The starting design was a 66-residue minibinder directed at a phage head-tail connector protein from Croceicoccus, or possibly one domain of it.

Target: MKRAIIAPVPLPASALAELKQWLGINTTREDALLTALLHAALDICESYTGLRPIEAYCEEIWPTRTETAPGQWQTLSTRPVQRIASIETVSPDGVRALLPSDSCAMELDADGTGRFRIMDAHGARRVAVHFTAGMAPGWNALPDALRQGVLRLAAHHHRARDTGDGTPAPPMAVTALWHPWRRMRLI

Starting design: MWVYDNPTSGFIVLTDEEGRFYVMDPATGEPEPISDRDAEFLRRQQRYALERRGLPTDPEDYVRRR

Backbone model:
């Protein structure tokens, strides 16, 4: 399985401005790098919490070839799913075709878990599932703790870049801010 | 020609034939030059996030043929 973010929501200028204020940066020379660090911190937030912070239109590509019984439910790896839009077959040449509704099923649980089932792949080896997922419609709608953790991690990585000491792993001060959203707390 | 699927939030690290690096927000499509050190640094963060989610980390797994 692999994922693509098809239609991301751009970060507002205020997100970059907040990071620059945190770092004491007054120029624009590093704007592209700083924006990339914010995106990386959002991705690490997702990897820690198991939840995509900001809504995006996503694609997950799954294999259809299995020796197991047809019609087994598969769980989308991205959460929380807001809507499952479609399932397409993917040819070896990359040509996409809509899988008819009588050949597949889609289910969305109350906790934002998306599931799909392929009853007939029409000979395709892969399918692409299209859906929207994310906790908030944009940066400004994120809960404060998530937003602050993202800013803190981006700043931490920027400082670590200068010293060469950086590990991607978020420090405890950041993960403490994100911990309430981690799904493992429900078990 | 190759199209690169972005498996993560919103940046793509690109390289040209001369080995120069760029970062691109796929929403804008405008690549901005970055240093080799910064490119390697961003790729490490992306790889970390992908690994923890069990997603492929090799950029070639995300190249889409046109």
């Amino acid at each position: 399985m692999k994922r693509a973010i098809i239609a991301p929501v751009p970060l507002p200028a205020s997100a970059l401005a907040e990071l620059k204020q945190w770092l004491g940066i007054n120029t624009t020379r590093e704007d592209a790098l700083l924006t990339a660090l914010l995106h990386a911190a959002l991705d690490i937030c997702e990897s820690y919490t198991g939840l995509r912070p900001i809504e995006a239109y996503c694609e997950e590509i799954w294999p259809t070839r299995t020796e197991t019984a047809p019609g087994q439910w598969q769980t989308l790896s991205t959460r929380p799913v807001q809507r499952i839009a479609s399932i397409e077959t993917v040819s070896p040449d990359g040509v996409r075709a809509l899988l008819p509704s009588d050949s597949c099923a889609m289910e969305l649980d109350a906790d934002g878990t998306g599931r799909f089932r392929i009853m007939d792949a029409h000979g395709a080896r892969r399918v692409a599932v299209h859906f929207t997922a994310g906790m908030a419609p944009g940066w400004n709608a994120l809960p404060d703790a998530l937003r602050q953790g993202v800013l803190r991690l981006a700043a931490h990585h920027h400082r670590a870049r200068d010293t060469g000491d950086g590990t991607p792993a978020p420090p405890m001060a950041v993960t403490a801010l994100w911990h309430p959203w981690r799904r493992m707390r429900l078990i | 020609m190759w199209v690169y699927d972005n498996p993560t939030s919103g940046f793509i690290v690109l390289t040209d034939e001369e080995g120069r690096f760029y970062v691109m927000d796929p929403a804008t499509g405008e690549p901005e030059p970055i240093s080799d050190r910064d490119a390697e640094f961003l790729r490490r963060q992306q790889r970390y996030a992908l690994e923890r989610r069990g997603l492929p980390t090799d950029p070639e797994d995300y190249v889409r043929r046109r």

The binder's helix lay across a largely helical face of the target, with D38, F41, L42, Q45 and Y48 meeting target residues that included L33, L37, A40, I44, H157 and R161. An early binder loop ran from target I5 toward H39 and D43, and the binder's tail reached the target's N-terminus. All structures and binding effects here were computed, not measured, and may be mistaken.

## Mutant 1: T8D

T8D left predicted binding essentially unchanged. The binder's loop threonine had hydrogen-bonded to target D43, whereas aspartate formed a salt bridge with target R3. Neighbouring backbone bonds to target R3 and I5 were lost, perhaps cancelling the gain. The starting design remained the running best.

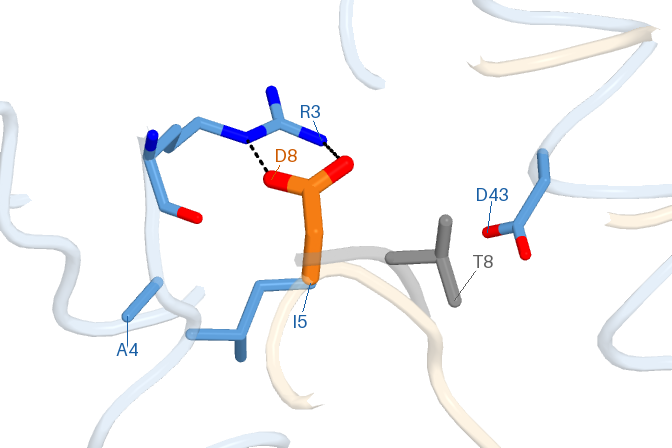
T8D near target R3, I5 and D43, with the old side chain gray, the new one orange and target residues blue. The close-ups each come from a single predicted structure, whose polar contacts are dashed; the text goes by what most predictions agree on, which may be fewer bonds.

## Mutant 2: F11N+R37F

F11N+R37F made binding far less likely, by the model, and was dropped. Binder F11, in the loop, had covered target A36, H39 and A40, while helical R37 only grazed target R161. The mutant could not be placed reliably. Losing the aromatic cover was the likelier cause, though neither edit was tested alone.

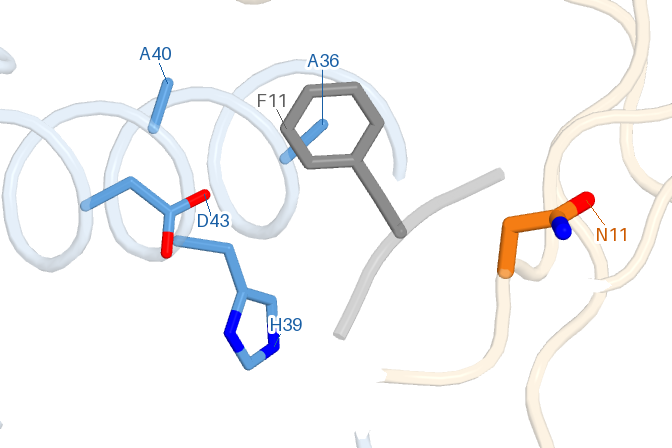
F11N, laid onto the earlier pose, beside target A36, H39 and A40.

## Mutant 3: S9A+D61S

S9A+D61S was a poorer predicted binder and was not kept. Binder S9 had hydrogen-bonded to target H39 and, through its backbone, to D43; alanine, lacking a hydroxyl, barely reached D43. In the binder's tail, S61 preserved the backbone bond to target K2, which pointed tentatively to position 9.

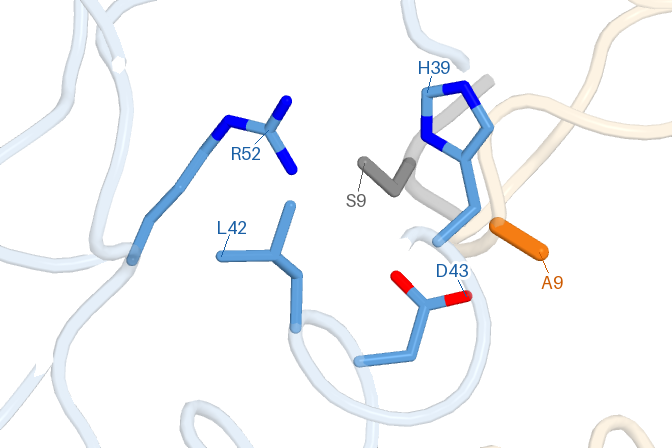
S9A near target H39 and D43.

## Mutant 4: N6L

N6L improved predicted binding and became the running best. The binder's loop asparagine had made a backbone hydrogen bond with target I5, yet leucine had no lasting target contact, and some packing elsewhere disappeared. The contacts did not explain the gain.

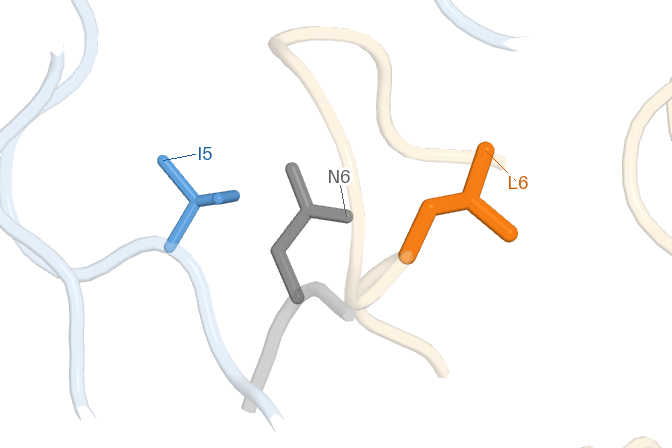
N6L beside target I5.

## Mutant 5: L42N+Y48L

With L42N+Y48L, predicted binding fell sharply, and the pair was discarded. On the binder's helix, L42 had rested on target A36 and L37, and Y48 on target I44 and P168–P170. No dependable pose emerged. A polar amide and a smaller, non-aromatic side chain probably suited these nonpolar patches poorly, but their effects could not be separated.

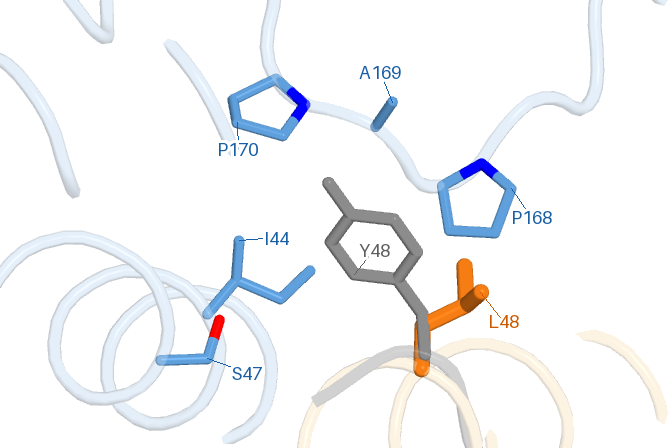
Y48L, laid onto the earlier pose, near target I44 and P168–P170.

## Mutant 6: Q45L+P59Y

Q45L+P59Y was a better predicted binder and joined N6L in the running best. Mid-helix, binder L45 gave up glutamine's hydrogen bond to target H157, still packed against A40 and H157, and also reached P168. Binder Y59 only brushed target K2, where the loop proline had made no stable contact, and binder T8 let go of target D43. Better nonpolar packing at position 45 was plausible, although the gain belonged to the pair.

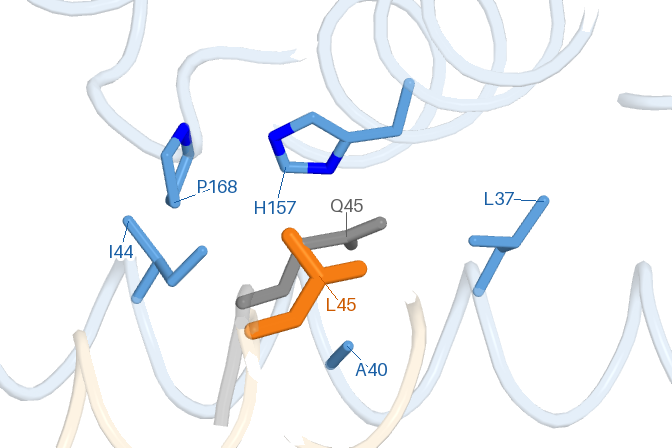
Q45L among target L37, A40, I44, H157 and P168.

## Mutant 7: T8E

T8E reduced predicted binding and was set aside. Binder T8 now only skimmed target R3 and I5. Glutamate made a backbone bond to R3, but not the salt bridge aspartate had formed in an earlier background. Packing increased elsewhere, so the contacts left the decline unexplained.

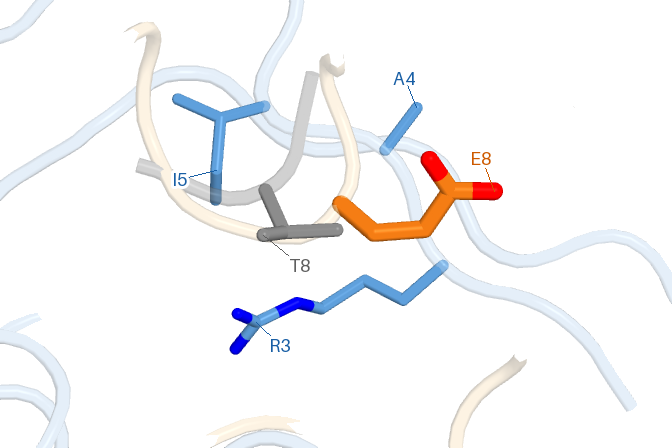
T8E near target R3, A4 and I5.

## Mutant 8: S9D

S9D was less likely to bind, by the model, and was rejected. Binder S9 had hydrogen-bonded to target D43. Aspartate formed salt bridges with target R3 and R52 but sat close to the acidic D43 and E46, and binder P7 lost its backbone bond to target I5. Repulsion and a disturbed loop may have outweighed the new ion pairs.

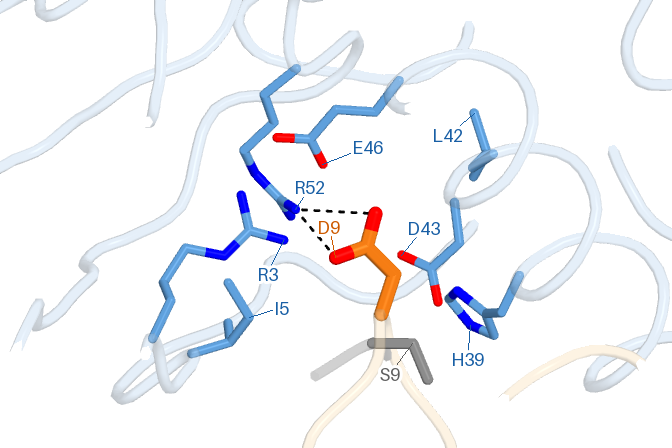
S9D among target R3, D43, E46 and R52.

## Mutant 9: L45H

Predicted binding was reduced by L45H, so leucine stayed. Histidine at this binder position still met target H157 and P168 but lost A40. The flat, more polar ring apparently filled the site less well, consistent with a preference for an aliphatic side chain.

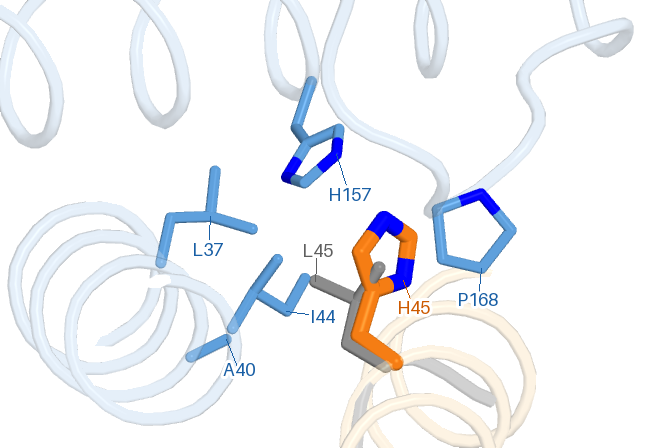
L45H near target A40, H157 and P168.

## Mutant 10: R53G+Y62K

R53G+Y62K gave a poorer predicted binder and went no further. Binder R53, late in the helix, had formed a salt bridge with target E46, packed against S47 and bonded to the S77 backbone; glycine scarcely touched S47. In the binder's tail, K62 lost tyrosine's packing on target A4. Either loss could have mattered, and glycine may also have loosened the helix.

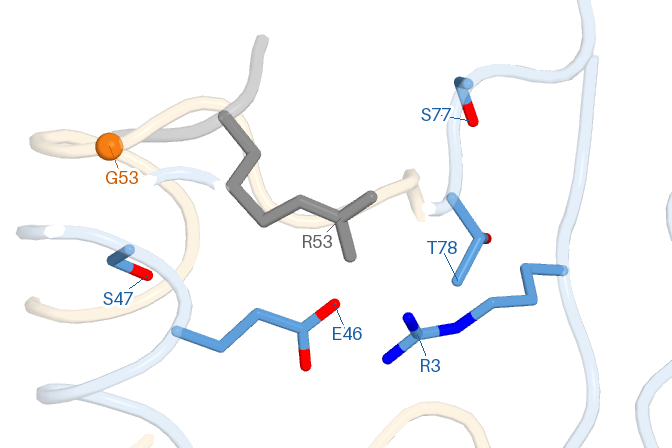
R53G near target E46, S47 and S77.

## Mutant 11: D61W

D61W made no clear difference to predicted binding, and the running best stood. The binder's tail aspartate had only lightly touched target K2 and R126, and tryptophan found no steady partner. This position seemed to contribute little.

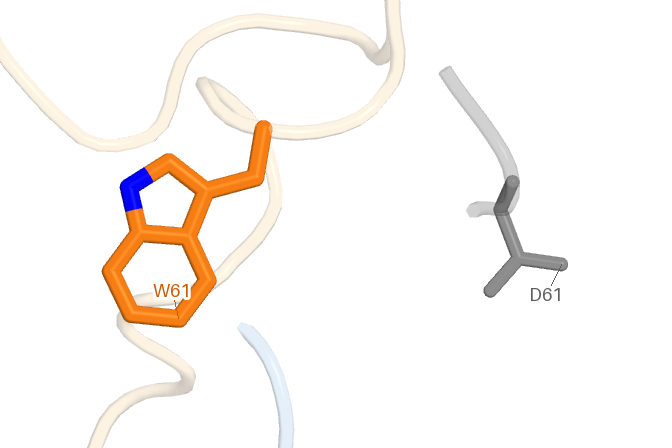
D61W, with the old binder laid onto the new pose and no target residue close enough to draw.

## Mutant 12: S9Q+Y62L

S9Q+Y62L lowered predicted binding and was not adopted. Binder Q9 lost serine's hydrogen bond to target D43, L62 lost tyrosine's contact with target A4, and binder P7 no longer bonded to target I5. Glutamine may have been too long for the site, or leucine too short to replace the ring.

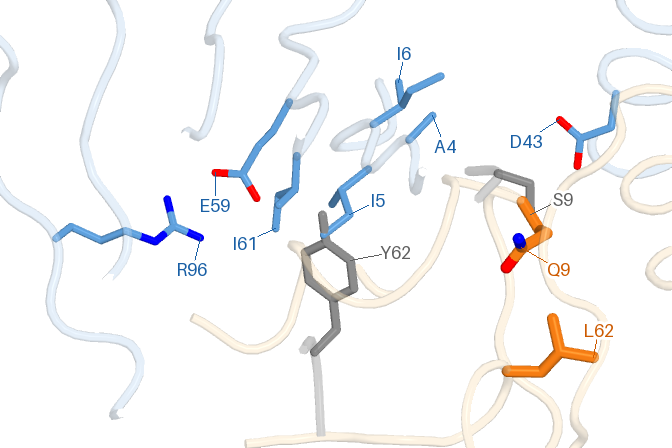
S9Q and Y62L with target A4, I5 and D43.

## Mutant 13: E60Y

After E60Y, predicted binding was about the same, and the edit was not retained. Neither side chain at this binder tail position engaged the target consistently. Elsewhere, binder S9 lost its bond to target D43 while T8 gained contact with target R3, suggesting that the loop could trade one hold for another.

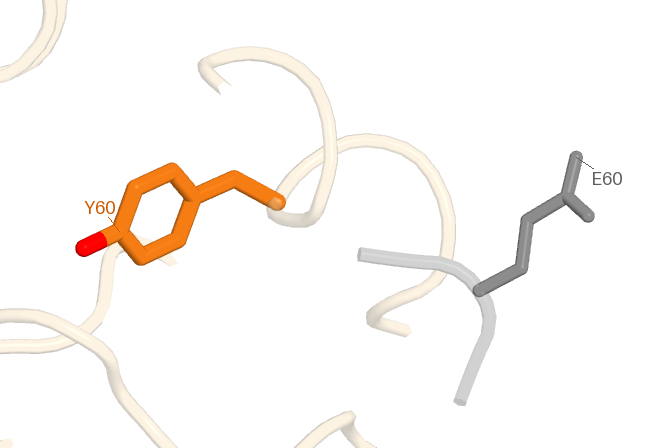
E60Y, with the old binder laid onto the new pose and no target residue near enough to show.

## Mutant 14: P7S+F41V

P7S+F41V was less likely to bind, by the model, and was abandoned. In the binder's loop, S7 exchanged proline's backbone bond to target I5 for bonds to R3. On the helix, F41 had spanned target L37, H157 and R161, whereas valine hardly reached R161. The missing ring was a plausible cause, though the loop change may have contributed.

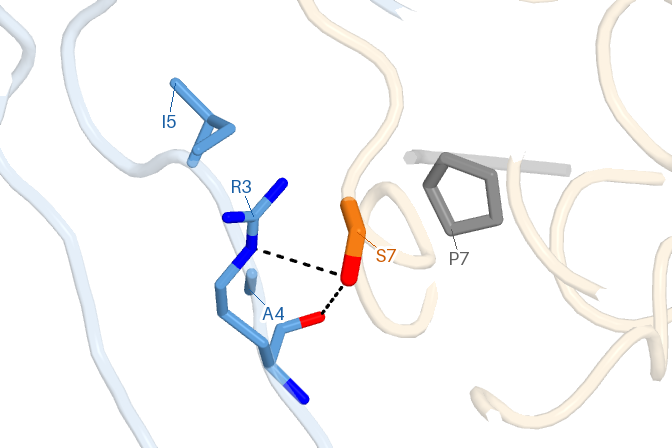
P7S, with the old binder laid onto the new pose, near target R3, A4 and I5.

## Mutant 15: P7Y+Y48E

P7Y+Y48E was a much poorer predicted binder and was not carried forward. Binder Y7 packed along target R3–I5, its backbone bonding to R3 instead of I5. Binder E48 kept target P168 but lost I44, A169 and P170. A carboxylate probably suited that nonpolar surface badly, though Y48 was again changed only as part of a pair.

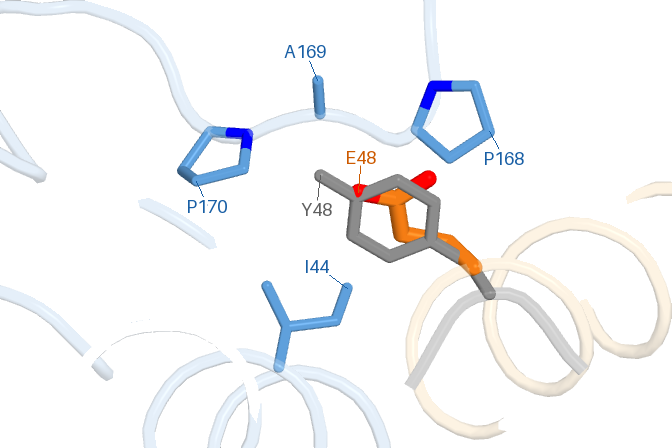
Y48E near target I44 and P168–P170.

## The final design and the target's preferences

The best design overall carried N6L+Q45L+P59Y. It was a far better predicted binder than the start, with a confidently modelled interface.

Final design: MWVYDLPTSGFIVLTDEEGRFYVMDPATGEPEPISDRDAEFLRRLQRYALERRGLPTDYEDYVRRR

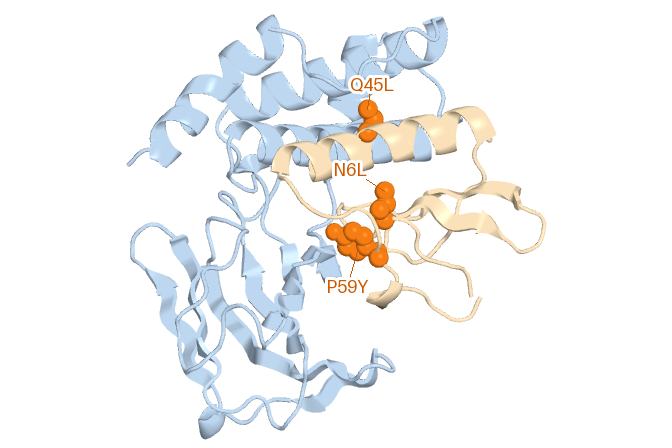
The final complex, with the target pale blue, the binder pale orange and side chains that differ from the start as orange spheres.

The predictions favored a nonpolar core: binder F41 and L42 over target L37, leucine rather than histidine at binder 45 between target A40, H157 and P168, and aromatic rings at binder 11, on target A36–A40, and binder 48, on target I44 and P168–P170. Apart from position 45, this evidence came from paired edits.

Around that core, the favored design kept a small, neutral serine at binder 9 beside target D43, salt bridges from binder R53 to target E46 and binder D38 to target R161 (the latter untested), and binder Y62 on target A4. Binder L6 was preferred to asparagine for no visible reason, while positions 60 and 61 tolerated aromatic replacements. The predictions argued against glutamate at binder 8, aspartate at binder 9, and smaller or more polar side chains in the core.